Side-chain chemistry of a minibinder against a DUF4767 domain-containing protein

A site built largely from loops presents a binder with a mixed chemical problem: nonpolar side chains lie among charges and backbone groups that must give up water if they are buried. The target here, a DUF4767 domain-containing protein from Secundilactobacillus malefermentans, offers such a site. All structures and outcomes below are computed predictions, untested by experiment.

Target sequence: MMKLTKMISLVAVAVTLGVSGAELTTPTTAQAKTKYTLKTFPKAIRGSWYTGSDIHSPAVKFKSKKMYWRTNFDTRFGSEPLHQHKLPFSGSKTSYKNWIYAKRTRTGAIYVNIWPKQVTYPMAGSYKLHTKKYKGHNIKVLYSGRLHFYRTKTIARHFNGPTGMR

Starting binder, 80 residues: SLKRILGLIQFVILLNVDPMETQAKKIKEAVLNMFPDVESVEVKADEKKDTFEITVKTKDKTVKIEANAKTGKAEVISES

The two are predicted to dock like this:
């Protein structure tokens, strides 16, 4: 597998992931560009990710246009829909929608946050794929902050223990 | 409950790698948003000790919590 950090620029990552920076714009100003935040989450991060095996362990699930999440003190998933916005965008002072946005970072992570600037979104942050060895083969790991998410509860329990937060 | 507040503090610290002053603001806002019985939160960052001191006030009591800024582990250090 190609090492992401050595080969990827923001432009190359956007093209590789099929993010629509699709229409050419005049280069008059950054605000004149037609580029947008992500319309869909990248296929590579879609599906379920676990920090532990217990129902009180943090977990996330990405669908193409929706993010589900659970913290260490809830057993049920909350969810917010992904909505595209014209760039530049870092949230809205006037929004009251429970909508999220996503951006590709320079390092190839997916930054996620909620639209209303006045709201603290518990799952806000950057999500980046890494590789670890497990039982003689490479597996994908999703990093966000100091949390490590794995594809199965069994693998998550192995690396992080049952609660995922030690 | 108090245990759930400690867990939320740990979760916020572990999910965020922001500078400690920004993390302190996020801890305060998360506790206030998630726990309606909480009337006020004060968070002090101690960069020398790599800790947060979180003071949570409810109608009935004031609780001081110390949390490690790297692991997020939080313990009650006083109640009044």
């Amino acid at each position: 597998m190609m090492k992401l950090t050595k080969m990827i620029s923001l432009v190359a990552v956007a093209v590789t992931l099929g993010v629509s920076g699709a229409e050419l714009t005049t280069p008059t100003t950054a605000q004149a560009k037609t580029k947008y935040t992500l319309k869909t989450f990248p296929k590579a991060i879609r599906g379920s990710w676990y920090t532990g095996s217990d129902i009180h362990s943090p977990a996330v699930k990405f669908k193409s246009k929706k993010m589900y999440w659970r913290t260490n003190f809830d057993t049920r998933f909350g969810s917010e829909p992904l909505h595209q916005h014209k760039l530049p965008f870092s949230g809205s002072k006037t929004s009251y929608k429970n909508w999220i946005y996503a951006k590709r970072t320079r390092t190839g992570a997916i930054y996620v946050n909620i639209w209303p600037k006045q709201v603290t979104y518990p799952m806000a942050g950057s999500y980046k794929l890494h590789t670890k060895k497990y039982k003689g083969h490479n597996i994908k790991v999703l990093y966000s902050g100091r949390l490590h998410f794995y594809r199965t509860k069994t693998i998550a329990r192995h690396f992080n223990g049952p609660t995922g937060m030690r | 409950s108090l245990k759930r507040i400690l867990g939320l503090i740990q979760f916020v610290i572990l999910l965020n790698v922001d500078p400690m002053e920004t993390q302190a603001k996020k801890i305060k806002e998360a506790v206030l948003n998630m726990f309606p019985d909480v009337e006020s939160v004060e968070v002090k960052a101690d960069e020398k000790k790599d800790t947060f001191e979180i003071t949570v006030k409810t109608k009935d009591k004031t609780v001081k919590i110390e949390a490690n800024a790297k692991t997020g582990k939080a313990e009650v250090i006083s109640e009044s």

Initially, the binder's first helix supplies most of the interface. Its Arg4 pairs with target Asp74, its Phe11 and Leu15 cover target Met123 and Leu147, and its Leu14 forms a backbone hydrogen bond with target Arg146. Each candidate mutates the parent sequence, meaning the best binder so far.

Against the target, the candidate with p.Leu15Lys and p.Lys70Glu is predicted to perform better than the parent sequence. Lys15 retains leucine's packing against target Met123 and Leu147 and, in a shifted pose, adds hydrogen bonds to Tyr127, Ser144 and the backbone of Met123 and Ala124. Binder loop position 70 only grazes target Arg146 either way. Lysine's nonpolar stem and charged tip plausibly suit this mixed pocket, although neither mutation is isolated. Both are carried forward.

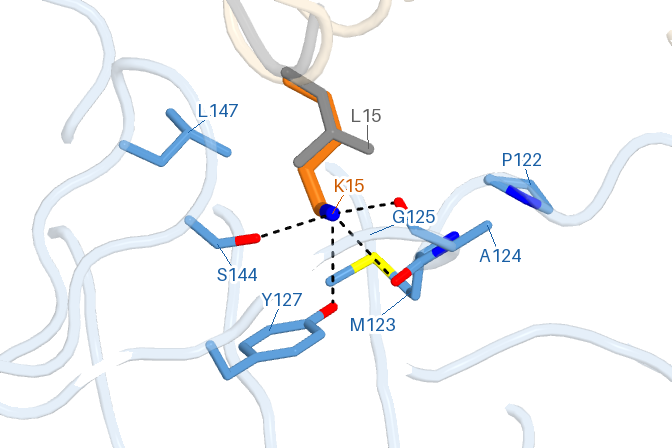
p.Leu15Lys near target Met123, Tyr127 and Ser144, with the old binder laid onto the new pose (old side chain gray, new orange, target blue). In every panel, a dashed line is a polar contact in that particular model; the description keeps to bonds found in a majority of the models.

With p.Gln10Arg, p.Phe11Val and p.Leu14Ala in the first helix, predicted affinity falls. Arg10 still lies against target Met165, but Val11 no longer reaches target Leu147, and Ala14 loses packing against target Arg146 and Met165. The smaller side chains probably leave this surface underfilled.

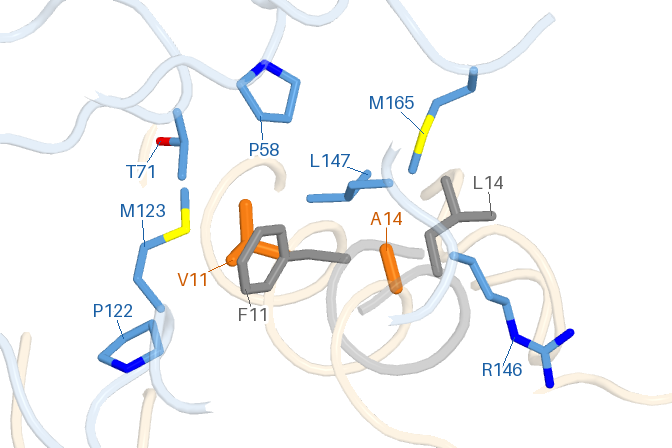
p.Phe11Val and p.Leu14Ala with target Pro58, Arg146, Leu147 and Met165.

The combination of p.Arg4Glu, p.Leu14Ile and p.Lys15Ile is a large predicted regression. No reliable complex emerges, so explanations are tentative: Glu4 would face the like-charged target Asp74, and Ile15 cannot make lysine's side-chain hydrogen bonds.

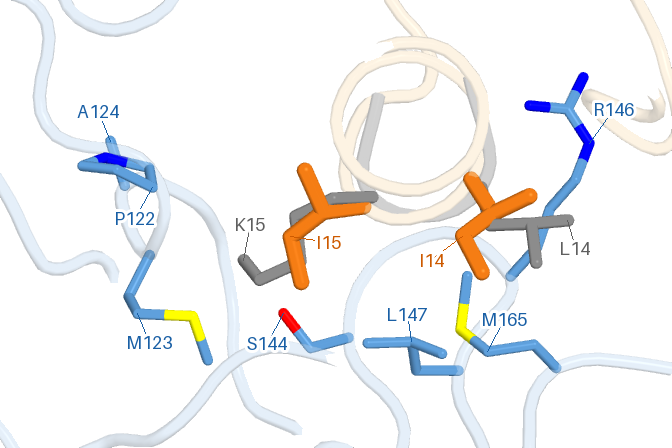
p.Lys15Ile and p.Leu14Ile with target Met123, Ser144 and Arg146.

The p.Arg4His and p.Thr71Phe candidate is predicted to perform about on par with the parent sequence, which is retained. His4 keeps the hydrogen bond to the backbone of target Phe73 but loses the packing there and the Asp74 salt bridge. Binder loop position 71, previously unengaged, now meets target Arg166, perhaps offsetting those losses.

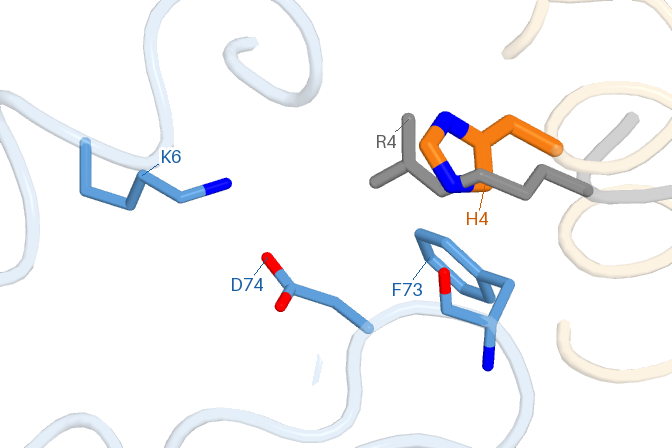
p.Arg4His with target Lys6, Phe73 and Asp74.

When p.Lys15Ala and p.Asn16His enter the binder, modelled affinity drops. Ala15 forfeits lysine's hydrogen bonds, and the pose moves. His16, in the loop after the first helix, gains a bond to the backbone of target Pro122, apparently too little to compensate.

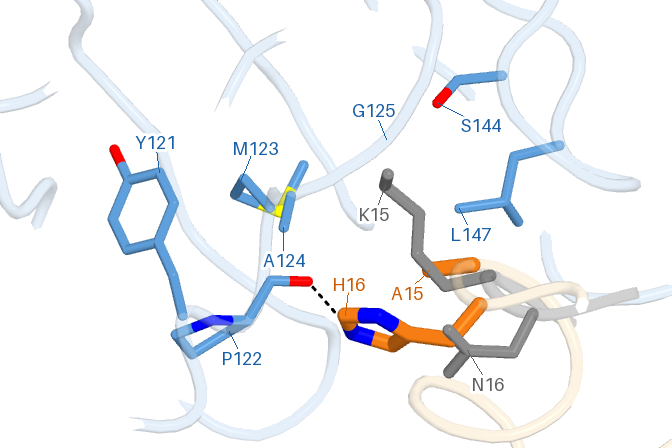
p.Lys15Ala and p.Asn16His with target Pro122, Ala124 and Ser144.

Together, p.Gly7Arg, p.Lys15Gly and p.Glu29Leu give a computed regression. In the first helix, Arg7 adds packing against target His56, Asn72 and Phe73; in the second, Leu29 reaches target Leu17. Gly15, however, vacates the pocket and may loosen its helix, which could outweigh these gains.

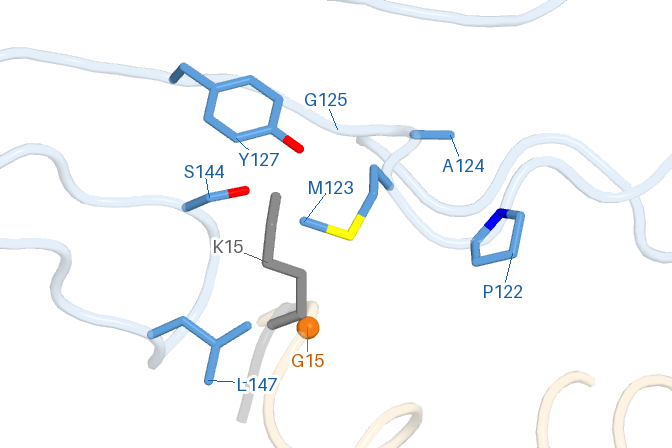
p.Lys15Gly with target Met123, Tyr127 and Ser144.

The candidate carrying p.Phe11Trp and p.Lys15Ala is expected to perform far worse than the parent sequence. Its placement on the target is uncertain. Alanine again removes the pocket's hydrogen-bond donor, and tryptophan may be too bulky for the space phenylalanine occupies.

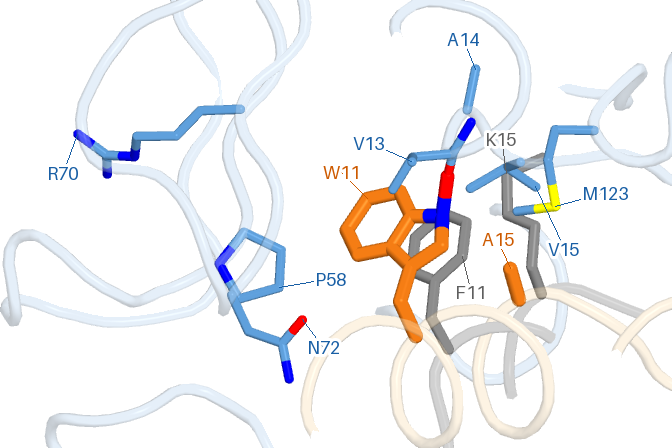
p.Phe11Trp and p.Lys15Ala with target Pro58, Asn72 and Met123.

On introducing p.Arg4Lys and p.Gln10Phe, predicted affinity falls sharply. Lys4 stays against target Phe73 but lacks arginine's hydrogen bond there and its salt bridge to target Asp74. Phe10 contacts target Met165, as glutamine does, while binder Leu14 loses that contact in the shifted pose. Both lost polar bonds and crowding by the ring may contribute.

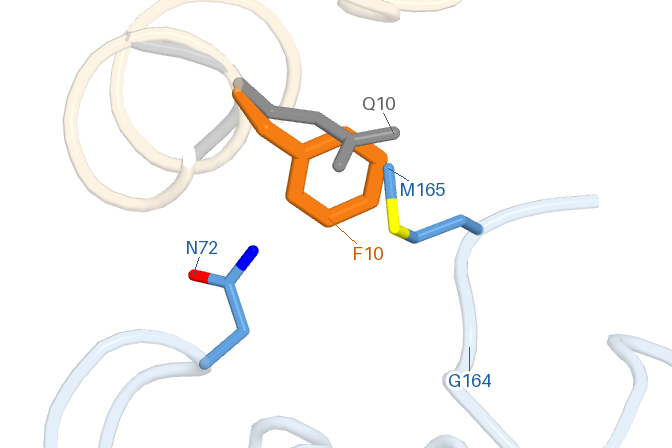
p.Gln10Phe with target Asn72, Gly164 and Met165, the old binder laid onto the new pose.

The pair p.Phe11Lys and p.Thr71Asp marks a large computed step back. With no dependable pose, contacts cannot explain it, although burying a charge where phenylalanine covers target Pro58, Pro122 and Leu147 is probably costly.

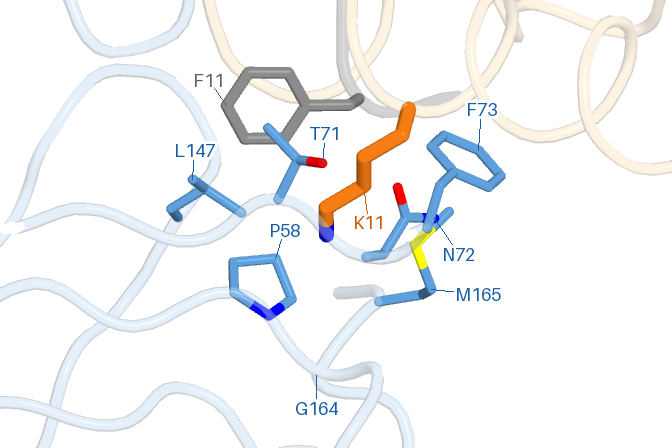
p.Phe11Lys with target Pro58, Thr71 and Leu147.

Against the target, the p.Leu8Phe and p.Ala30Ser candidate is predicted to outperform the parent sequence. In the first helix, Leu8 rests against target Phe73, whereas Phe8 only brushes target Thr71, Asn72 and Phe73. Ser30, in the second helix, skims target Thr120, and binder Phe35 newly meets target Phe73. These contacts do not clearly explain the gain. Both mutations are kept.

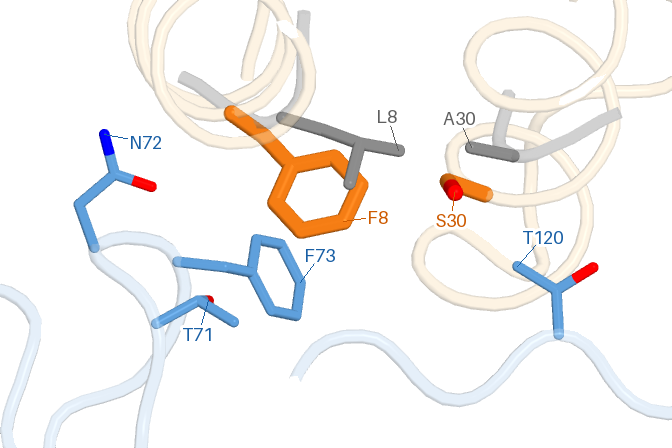
p.Leu8Phe and p.Ala30Ser with target Thr71, Asn72, Phe73 and Thr120.

With p.Phe11Met and p.Glu70Leu in the binder, computed affinity drops steeply. Met11 keeps target Thr71 but exchanges Pro58, Pro122, Met123 and Leu147 for Asn72 and Met165, while binder position 70 stays peripheral. Leaving the nonpolar patch without gaining a hydrogen bond may be the cost.

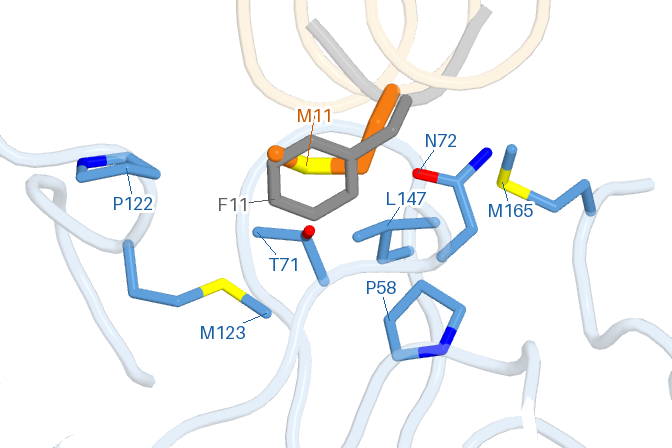
p.Phe11Met with target Pro58, Thr71, Asn72 and Met165.

The set p.Arg4Lys, p.Phe11Thr and p.Asn16His is a predicted improvement. The pose shifts, and Lys4 leaves target Phe73 for a salt bridge with Asp74, despite the nearby positive Arg76. Thr11 gives up most of phenylalanine's packing but hydrogen-bonds to the backbone of target Asn72, while binder Phe8 takes over target Pro122. Unlike asparagine, His16 bonds to the backbone of target Tyr121 and Pro122. Lys4 and His16 each appear in earlier losing candidates, so their value probably depends on context. All three are carried forward.

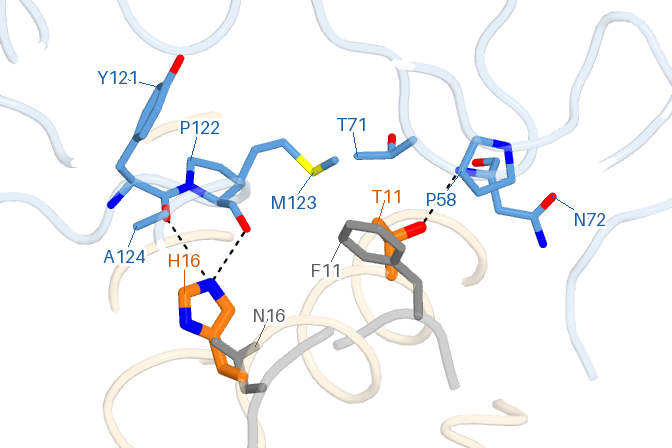
p.Phe11Thr and p.Asn16His with target Thr71, Asn72, Tyr121 and Pro122.

The p.Val17Glu and p.Lys26Val candidate is modelled as performing far worse than the parent sequence. Loop residue Glu17 lies against target Gly145 and Arg146, as valine does, possibly burying an unpaired charge. In the second helix, the shorter Val26 nearly loses target Thr120. Binder His16 also loses its bond to target Tyr121.

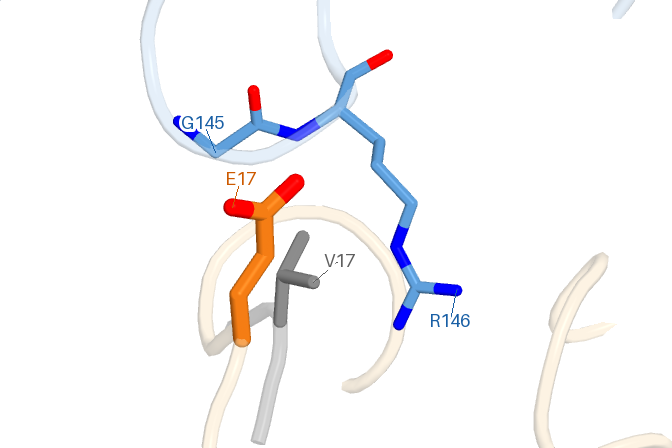
p.Val17Glu with target Gly145 and Arg146.

When the binder takes p.Lys15Gln and p.Phe35Ala, predicted affinity declines greatly. Gln15 still hydrogen-bonds within the pocket but is uncharged and packs less extensively. Loop residue Ala35 loses the backbone bond to target Lys6, and the shifted pose separates binder Thr11 from the backbone of target Asn72. Either mutation could be responsible.

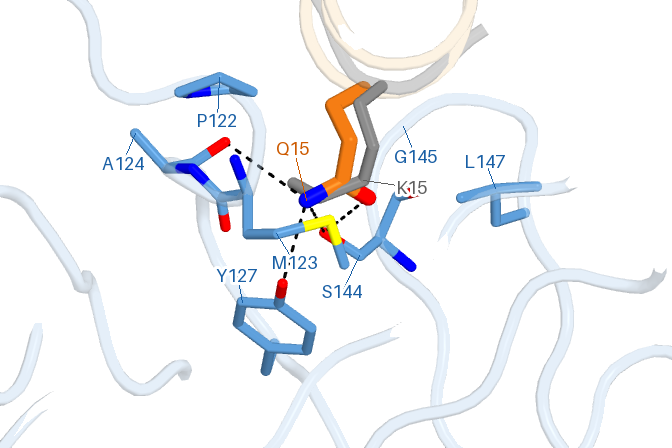
p.Lys15Gln with target Met123, Ala124, Tyr127 and Ser144.

Combining p.Val17Glu and p.Asn33Tyr yields a large modelled regression. Glu17 now forms a salt bridge with target Arg146, and Tyr33 in the second helix replaces glancing contacts with packing against target Ile114, Val119 and Pro122. However, binder Lys4 loses its salt bridge and binder His16 its bond to target Tyr121, suggesting that the new contacts displace more useful ones.

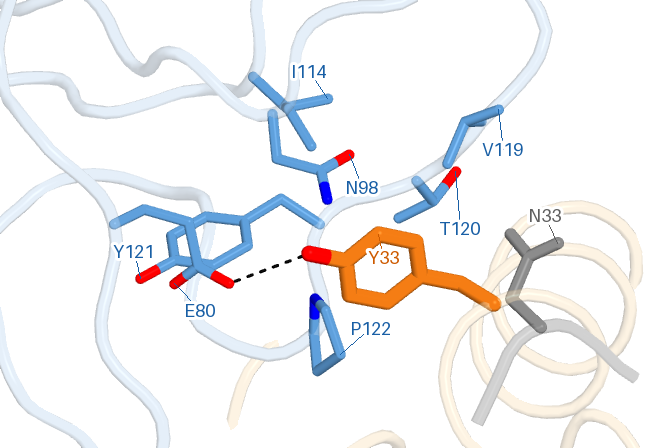
p.Asn33Tyr with target Ile114, Val119 and Pro122.

The candidate with p.Lys15Ala, p.Val17Glu and p.Thr22Glu is predicted to perform far worse than the parent sequence. It adopts no trustworthy pose. Thr22, in the second helix, has no stable target contact to lose, so the emptied pocket and the charge at binder position 17 are the likelier causes.

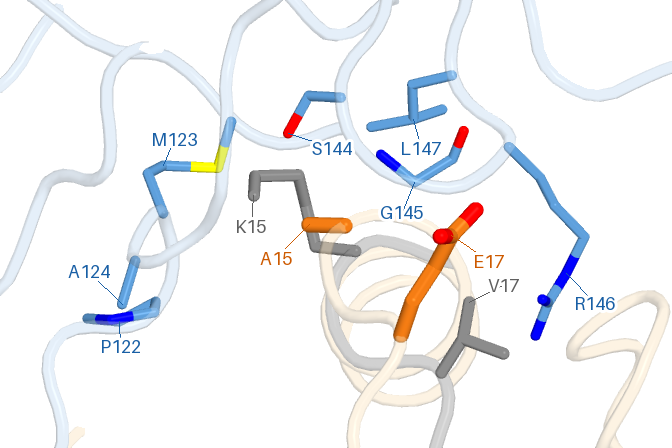
p.Lys15Ala and p.Val17Glu with target Met123, Ser144 and Arg146.

The best design overall carries p.Arg4Lys, p.Leu8Phe, p.Phe11Thr, p.Leu15Lys, p.Asn16His, p.Ala30Ser and p.Lys70Glu. It is predicted to perform far better than the starting binder, with a confidently modelled interface.

Its sequence: SLKKILGFIQTVILKHVDPMETQAKKIKESVLNMFPDVESVEVKADEKKDTFEITVKTKDKTVKIEANAETGKAEVISES

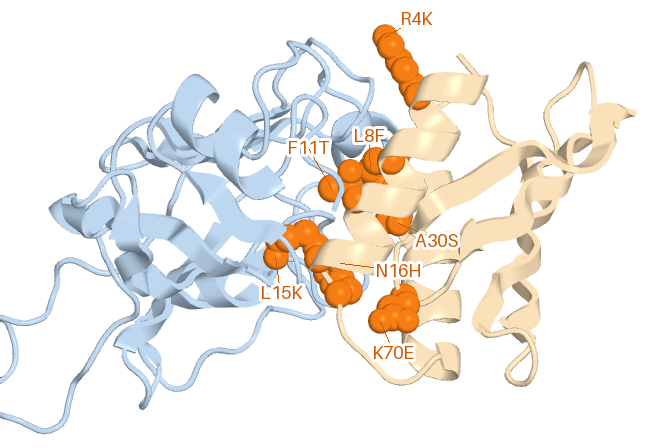
The whole final complex, target pale blue and binder pale orange, with side chains that differ from the start as orange spheres.

Because every candidate combines mutations, preferences at single positions remain inferences. The predictions most consistently favor lysine at binder position 15, packing against target Met123 and Leu147 while bonding to Ser144 and the Ala124 backbone. Beside it, they favor nonpolar Leu14 and Val17 against target Arg146. Binder position 11 works either as phenylalanine covering the nonpolar patch or as a hydrogen-bonding threonine accompanied by Phe8, His16 and Lys4. The latter arrangement fares better, placing an aromatic ring on target Pro122, a donor by its backbone and a positive charge beside target Asp74.

The predictions disfavor combinations that replace binder Lys15, shrink or branch Leu14 near the backbone, put glutamate at position 4 or 17, enlarge Gln10, or place valine, methionine, tryptophan or lysine at position 11. They favor preserving this central network over adding packing at its edges.